# A nanobody against a Flavobacteriales phage portal protein

The starting design is a nanobody (VHH) that lies along a helix near the N terminus of its target, a phage portal protein from Flavobacteriales.

Target sequence: MGLFNFFRKKAKASDDDTDNFMARMEAMVAQIREAEGTHDDELPNHQGEYGFSTDNPILLTSVSESRKYLDKLIYIKPGSSQYRWERTGAVRSNIVSTPIDQYNLLDADFNVVTTIYIWPYNKVNSKKVPEGFGLMDVD

Starting nanobody: EVQLVESGGGLVQPGRSLTLSCAASGFTFSSYAMGWYRQAPGKQRELVAAILSTVSDYADSVKGRFTISRDNAKNSIYLQMNSLRPEDTALYYCAAFDLYSNPKLYWGQGTQVTVSS

Predicted structure:
């Protein structure tokens, strides 16, 4: 089930125009994934630190997988904690033709700890984790 | 606030060309999918062309004749319409779609294209 189908189910009052646009969007995303989503853990010719640069984003297969990944991130320091997150928008990359999703990680007091960049158009989810973080084993 | 302003419509003879423009403001332009809809009298509105980044898609009825393009520096999209036919007569709307936060279409006011002798 694709990300766009999930959103259409959640948008209970969507009309035919919205549904038609979402179908075209799914077709275009599929073209992008087929042509550009062929990477393992990192983009070729990446620049900057993994996950912390728009030119070295985390490679995931969808926005839904992005949310699952973000829910599992934990800071590896004494007293390890799981951060909250919020999507703050999308930004341009110098390497890929599509926008890069931008997320803030928040502490328990809702202060921004850091910003993470995700490219959600890869065919496979990257197994790599940004420096200083690990993935919790949940569900 | 999202604003979309279409221009470039008019009366043209069959076989001729027109270019429609849409200037956008009030959002991060590069992160939105954009498109053109049209509605002819007595018909349902139809999606004619859509663009996400550099990838585009078209309704079968306009493939090979219409081309959508995007200029991020000017926050604008365009529809080049070649080999116009009477059945292309419609009110043409620019549309913007936010895929990631709220699946909702934003519309312009429309620009009229009339293809007639």
């Amino acid at each position: 089930m694709g990300l766009f189908n999930f959103f259409r189910k959640k948008a209970k009052a969507s009309d035919d125009d919205t549904d038609n646009f979402m179908a075209r969007m799914e077709a275009m995303v599929a073209q992008i994934r087929e042509a550009e989503g062929t990477h393992d853990d990192e983009l070729p010719n990446h620049q900057g630190e993994y996950g912390f640069s728009t030119d070295n984003p985390i490679l995931l297969t969808s926005v839904s997988e992005s949310r699952k990944y973000l829910d599992k991130l934990i800071y590896i320091k004494p007293g390890s904690s799981q951060y909250r997150w919020e999507r703050t928008g999308a930004v341009r990359s110098n390497i890929v033709s599509t926008p890069i999703d931008q997320y803030n990680l928040l502490d328990a007091d809702f202060n921004v700890v850091t910003t993470i960049y995700i490219w959600p158009y890869n065919k496979v989810n990257s197994k790599k984790v940004p420096e200083g973080f690990g993935l919790m084993d949940v569900d | 606030e999202v604003q979309l302003v279409e221009s470039g419509g008019g009366l043209v003879q069959p076989g001729r060309s027109l270019t429609l423009s849409c200037a956008a403001s009030g959002f991060t332009f590069s992160s939105y999918a954009m498109g053109w809809y049209r509605q002819a009298p007595g018909k349902q509105r139809e999606l004619v062309a859509a663009i996400l980044s550099t990838v585009s898609d078209y309704a079968d009825s306009v493939k090979g004749r219409f081309t959508i393009s995007r200029d991020n520096a000017k926050n604008s999209i365009y529809l080049q319409m070649n080999s116009l036919r009477p059945e292309d007569t419609a009110l043409y709307y620019c549309a913007a779609f936010d895929l990631y936060s709220n699946p909702k279409l934003y519309w312009g006011q429309g620009t009229q294209v009339t293809v007639s002798s």

All structures and binding effects described here are computed predictions rather than measurements. Numbering is sequential along each chain and follows no antibody scheme.

The target helix presents Phe21, Met25, Met28 and Ile32 to a hydrophobic surface that includes the binder's Ala33, Leu47, Ala50, Leu52, Val55 and Phe97. Salt bridges join binder Arg45 to target Asp17 and binder Asp57 to target Arg24. From CDR3, Tyr100 reaches beyond the helix to target Val63 and Arg87.

## CDR2 and CDR1 along the helix

The first variant, S56I, replaces a CDR2 serine that only grazes target Met28 and Gln31. The substitution is expected to hurt, so the starting design remains the current lead. The isoleucine cannot be placed reliably, which leaves the cause open.

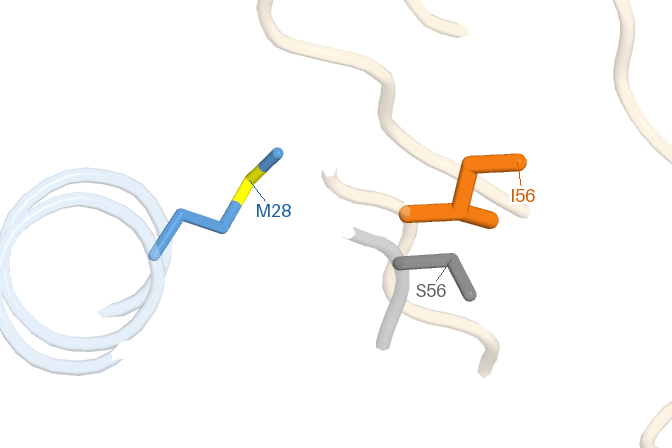
S56I is shown near target Met28, with the old side chain gray, the new one orange and the target blue. Dashes in these pictures mark polar contacts in a single prediction; some don't hold up in repeat predictions, and the text doesn't count them.

G35K puts a lysine in place of a CDR1 glycine that lightly brushes target Phe21. This is computed to be strongly unfavorable and is dropped. No dependable pose emerges, but a long, charged side chain plausibly fits poorly so close to the helix's hydrophobic face.

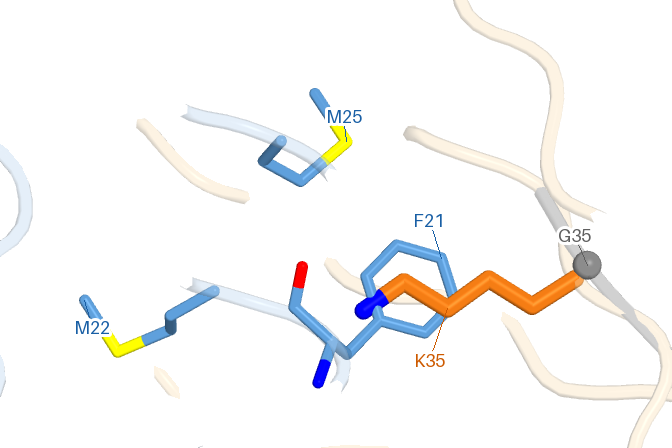
G35K is laid onto the earlier design's pose, beside target Phe21, Met22 and Met25.

## CDR1 at the target strand

T28M changes binder Thr28, which has no persistent contact with the target. The modelled interaction gets stronger, and this variant becomes the current lead. The methionine rests against target Gly89, suggesting that a foothold on this strand outweighs the contact lost between binder Phe97 and target Thr18.

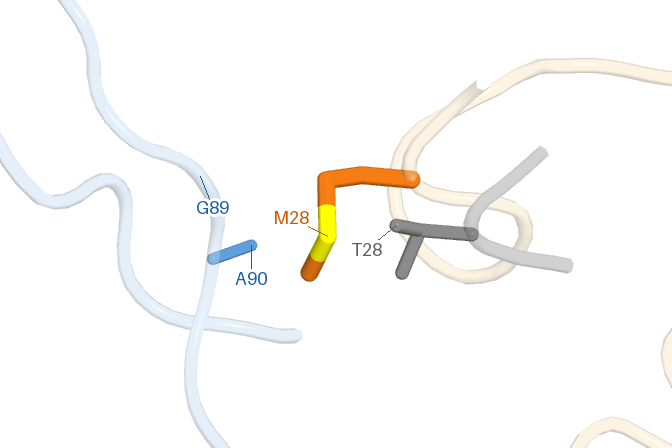
T28M is shown with target Gly89 and Ala90.

M28D then exchanges that methionine, lying on target Gly89, for aspartate. This is expected to help, and Asp28 is carried forward. It keeps the Gly89 contact, forms a salt bridge with target Arg87 and hydrogen-bonds to the backbone of target Ala90. A carboxylate probably suits the site because it can use polar partners that methionine leaves unengaged.

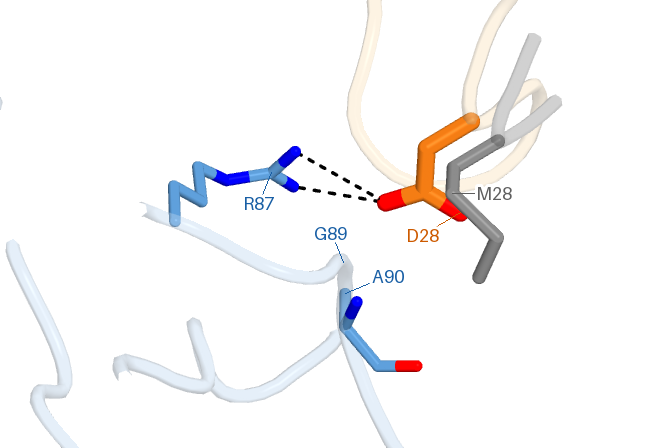
M28D is shown with target Arg87, Gly89 and Ala90.

## CDR3 and CDR1 between helix and strand

In CDR3, L99R replaces a leucine that touches target Met25 and Val63 and whose backbone hydrogen-bonds to target Arg67. The change is computed to be favorable, so Arg99 joins Asp28 in the current lead. Of those contacts the arginine keeps only Met25, while adding a hydrogen bond to target Tyr121. The contacts alone do not establish why this exchange pays.

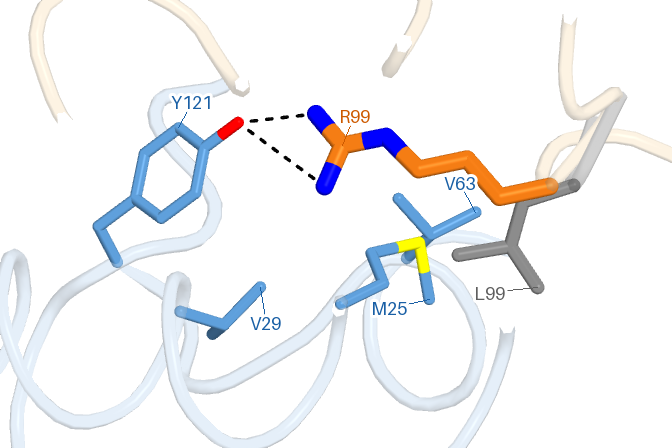
L99R is shown among target Met25, Val29, Val63 and Tyr121.

D28T restores the original threonine where the binder's aspartate engages target Arg87, Gly89 and Ala90. The modelled interaction gets weaker, and Asp28 stays. Threonine touches Gly89 and Ala90 but makes neither the salt bridge nor the hydrogen bond, which supports the idea that these give aspartate its advantage.

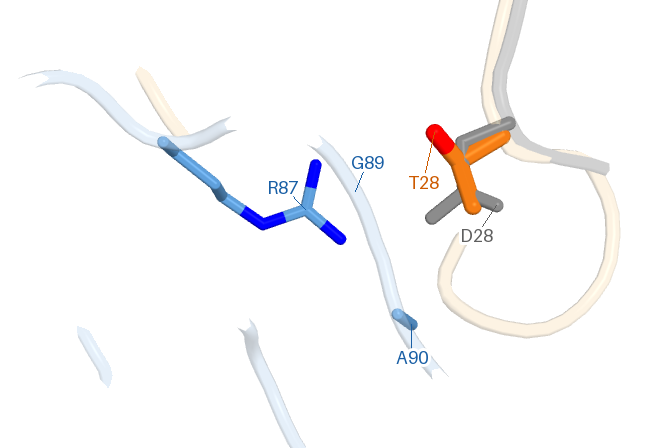
D28T is shown beside target Arg87, Gly89 and Ala90.

Y100L alters a binder tyrosine that, in the current lead, lies against target Val63, Arg87 and Asp101, hydrogen-bonds to the latter two, and bonds through its backbone to target Arg67. The substitution is expected to hurt badly, and Tyr100 is retained. Leucine preserves the backbone bond and the packing with Val63 and Arg87, but loses Asp101 and the hydrogen bond to Arg87, so hydrophobic contact alone seems insufficient. Binder Arg99 now pairs with Asp101, close to the like charge of Arg87, and binder Ala33 loses target Met25.

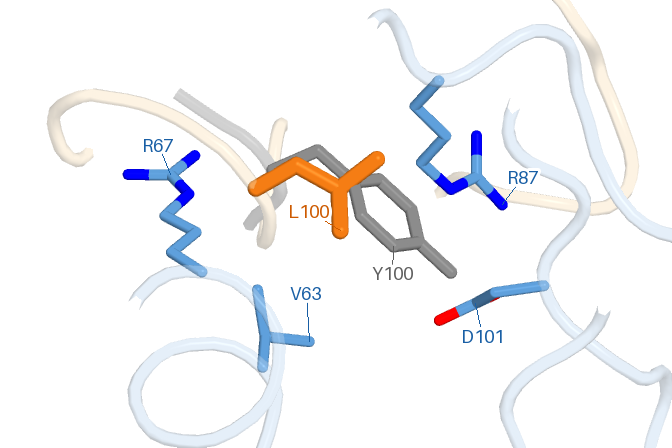
Y100L is shown with target Val63, Arg67, Arg87 and Asp101.

G35Y introduces an aromatic ring at the binder glycine that skims target Phe21. The result is computed to be unfavorable, and the glycine stays. Tyr35 packs against Phe21 and hydrogen-bonds to its backbone, and binder Ala95 and Trp107 also reach Phe21. However, binder Ala33 loses Phe21 and binder Tyr37 loses its hold on target Asp17. Together with the lysine result, this suggests that bulk here disturbs the seating of the helix.

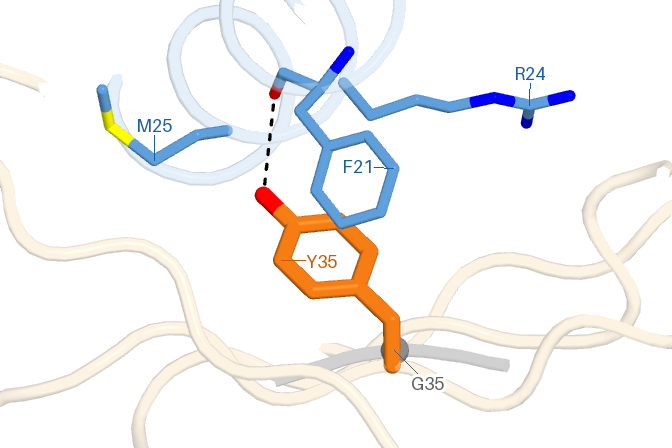
G35Y is shown with target Phe21, Arg24 and Met25.

Y100Q puts glutamine in place of the tyrosine that links target Arg87 and Asp101. The modelled interaction gets much weaker, leaving the current lead unchanged. Glutamine makes the same contacts as leucine, with the same shifts at binder Arg99 and Ala33. Its flexible amide apparently cannot reproduce the bonds of a hydroxyl held out on a rigid ring.

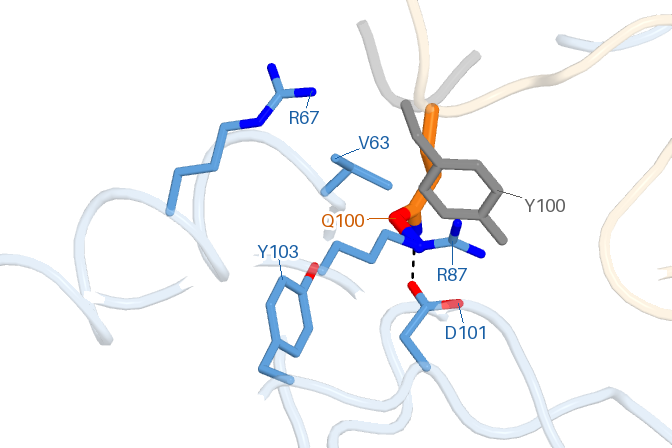
Y100Q is shown with target Val63, Arg67, Arg87, Asp101 and Tyr103.

## CDR3 along the helix

L105W enlarges a binder leucine that sits against target Asp17, Thr18 and Phe21. This is expected to hurt and is not kept. Tryptophan retains Thr18 and Phe21, adds a hydrogen bond to Thr18 and reaches target Ala13, but both it and binder Trp107 are out of contact with Asp17. Binder Pro103 also loses target Met22, and Tyr100 its hydrogen bond to target Arg87. The larger ring seems to gain its contacts at the expense of others along the loop.

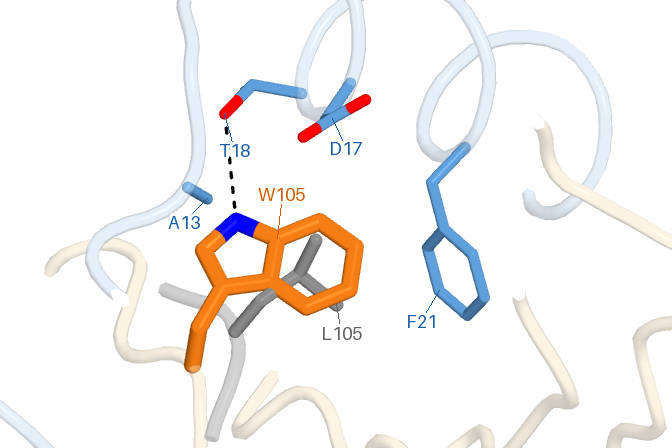
L105W is shown with target Ala13, Asp17, Thr18 and Phe21.

R99P swaps in proline for the binder arginine that contacts target Met25 and hydrogen-bonds to Tyr121. The computed effect is about neutral, and Arg99 remains. Proline makes only glancing contact with target Val63 and Arg67, so the arginine's contacts appear dispensable, unless a stiffer loop makes up for them.

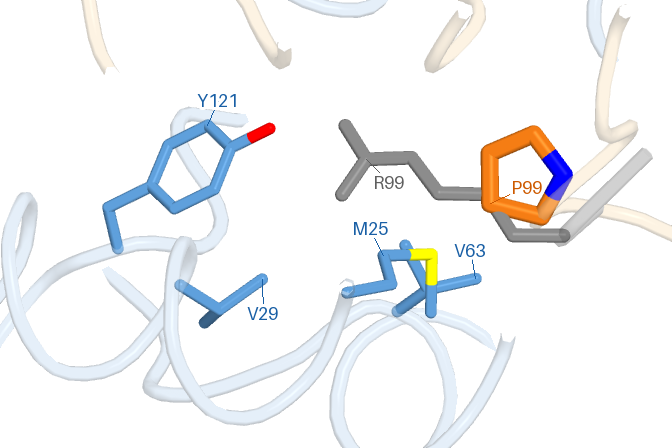
R99P is shown with target Met25, Val29, Val63 and Tyr121.

With R99F, an aromatic ring replaces the same arginine at target Met25 and Tyr121. The modelled interaction is essentially unchanged, as is the current lead. Phenylalanine meets target Met22, Met25 and Val63 and restores the backbone bond to Arg67. These gains may be offset by the loss of the hydrogen bonds to Tyr121 and from binder Tyr100 to target Arg87.

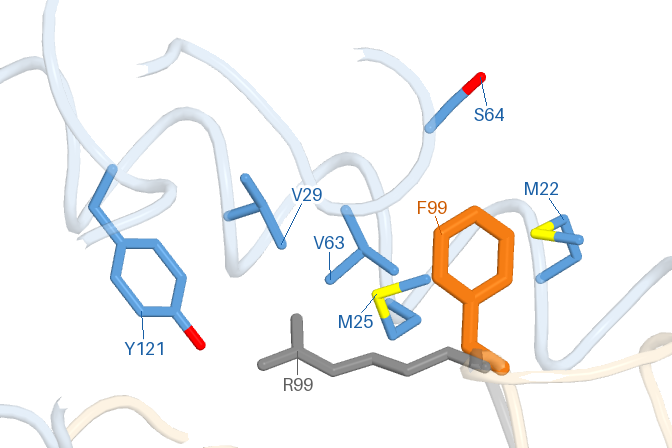
R99F is shown with target Met22, Met25, Val29, Val63, Ser64 and Tyr121.

R99W trades the arginine, again touching target Met25 and Tyr121, for a still larger ring. It is expected neither to help nor to hurt, so Arg99 is kept. Tryptophan covers target Met22, Met25, Val29 and Val63 and makes the backbone bond to Arg67, while binder Leu52 regains Met25. The extra packing brings no predicted benefit, and the contacts do not explain why such different residues match arginine when leucine falls short.

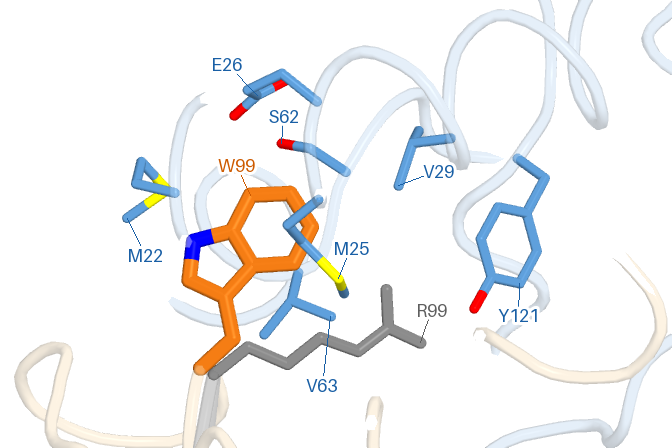
R99W is shown with target Met22, Met25, Glu26, Val29, Ser62, Val63 and Tyr121.

## CDR3 at the target strands

Y100S shortens the tyrosine spanning target Val63, Arg87 and Asp101 to a serine. This is computed to be highly unfavorable, and the tyrosine stays. Serine touches only target Thr88. Binder Arg99 gains a salt bridge to Asp101, and binder Ser31 trades its Arg87 hydrogen bond for contact with target Ala90, while binder Asp28 loses both Arg87 and Gly89. The tyrosine may therefore help position Arg87 for CDR1.

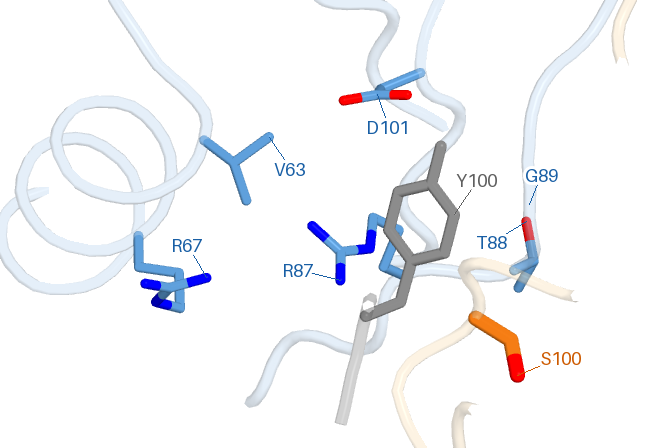
Y100S is shown with target Val63, Arg67, Arg87, Thr88, Gly89 and Asp101.

Y100N places a short amide where the tyrosine bonds to target Arg67, Arg87 and Asp101. The modelled interaction weakens sharply, and the variant is set aside. Asparagine touches and hydrogen-bonds to Arg87 but loses Val63, Arg67 and Asp101, and binder Ala33 loses target Met25. Engaging Arg87 alone appears not to be enough.

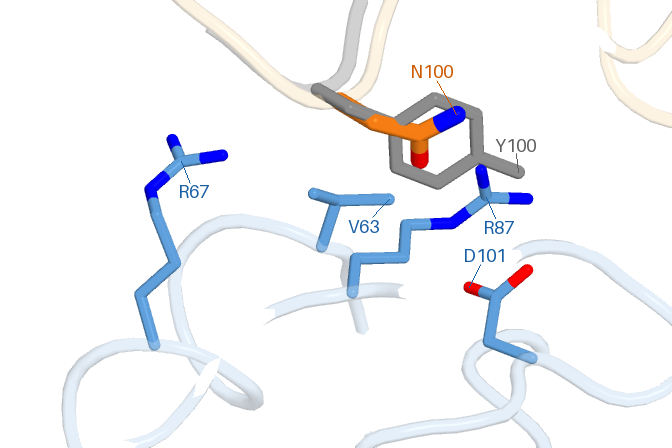
Y100N is shown with target Val63, Arg67, Arg87 and Asp101.

## The whole interface

The best design overall is T28D/L99R. It is predicted to bind far better than the starting nanobody, and its interface is modelled with confidence.

Final nanobody: EVQLVESGGGLVQPGRSLTLSCAASGFDFSSYAMGWYRQAPGKQRELVAAILSTVSDYADSVKGRFTISRDNAKNSIYLQMNSLRPEDTALYYCAAFDRYSNPKLYWGQGTQVTVSS

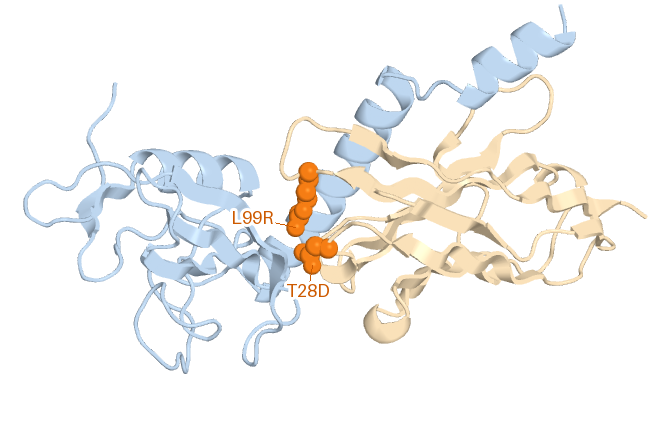
The final complex is shown with the target pale blue, the binder pale orange and the T28D/L99R side chains as orange spheres.

The predictions favor a binder that cradles the target helix from Phe21 to Ile32 in hydrophobic side chains, with salt bridges to target Asp17 and Arg24, although most of that surface is never varied here. At the target strands they favor aspartate at binder position 28, pairing with Arg87 and the Ala90 backbone, and especially tyrosine at 100, the only residue tried there that engages both Arg87 and Asp101. Binder position 99 is permissive: arginine is preferred to leucine, but proline, phenylalanine and tryptophan do about as well as arginine.

Beside the helix, the predictions favor keeping the binder's Gly35, Ser56 and Leu105 over the larger residues tried. They argue against smaller, nonaromatic replacements for Tyr100, and against bulk that adds contacts while displacing existing ones.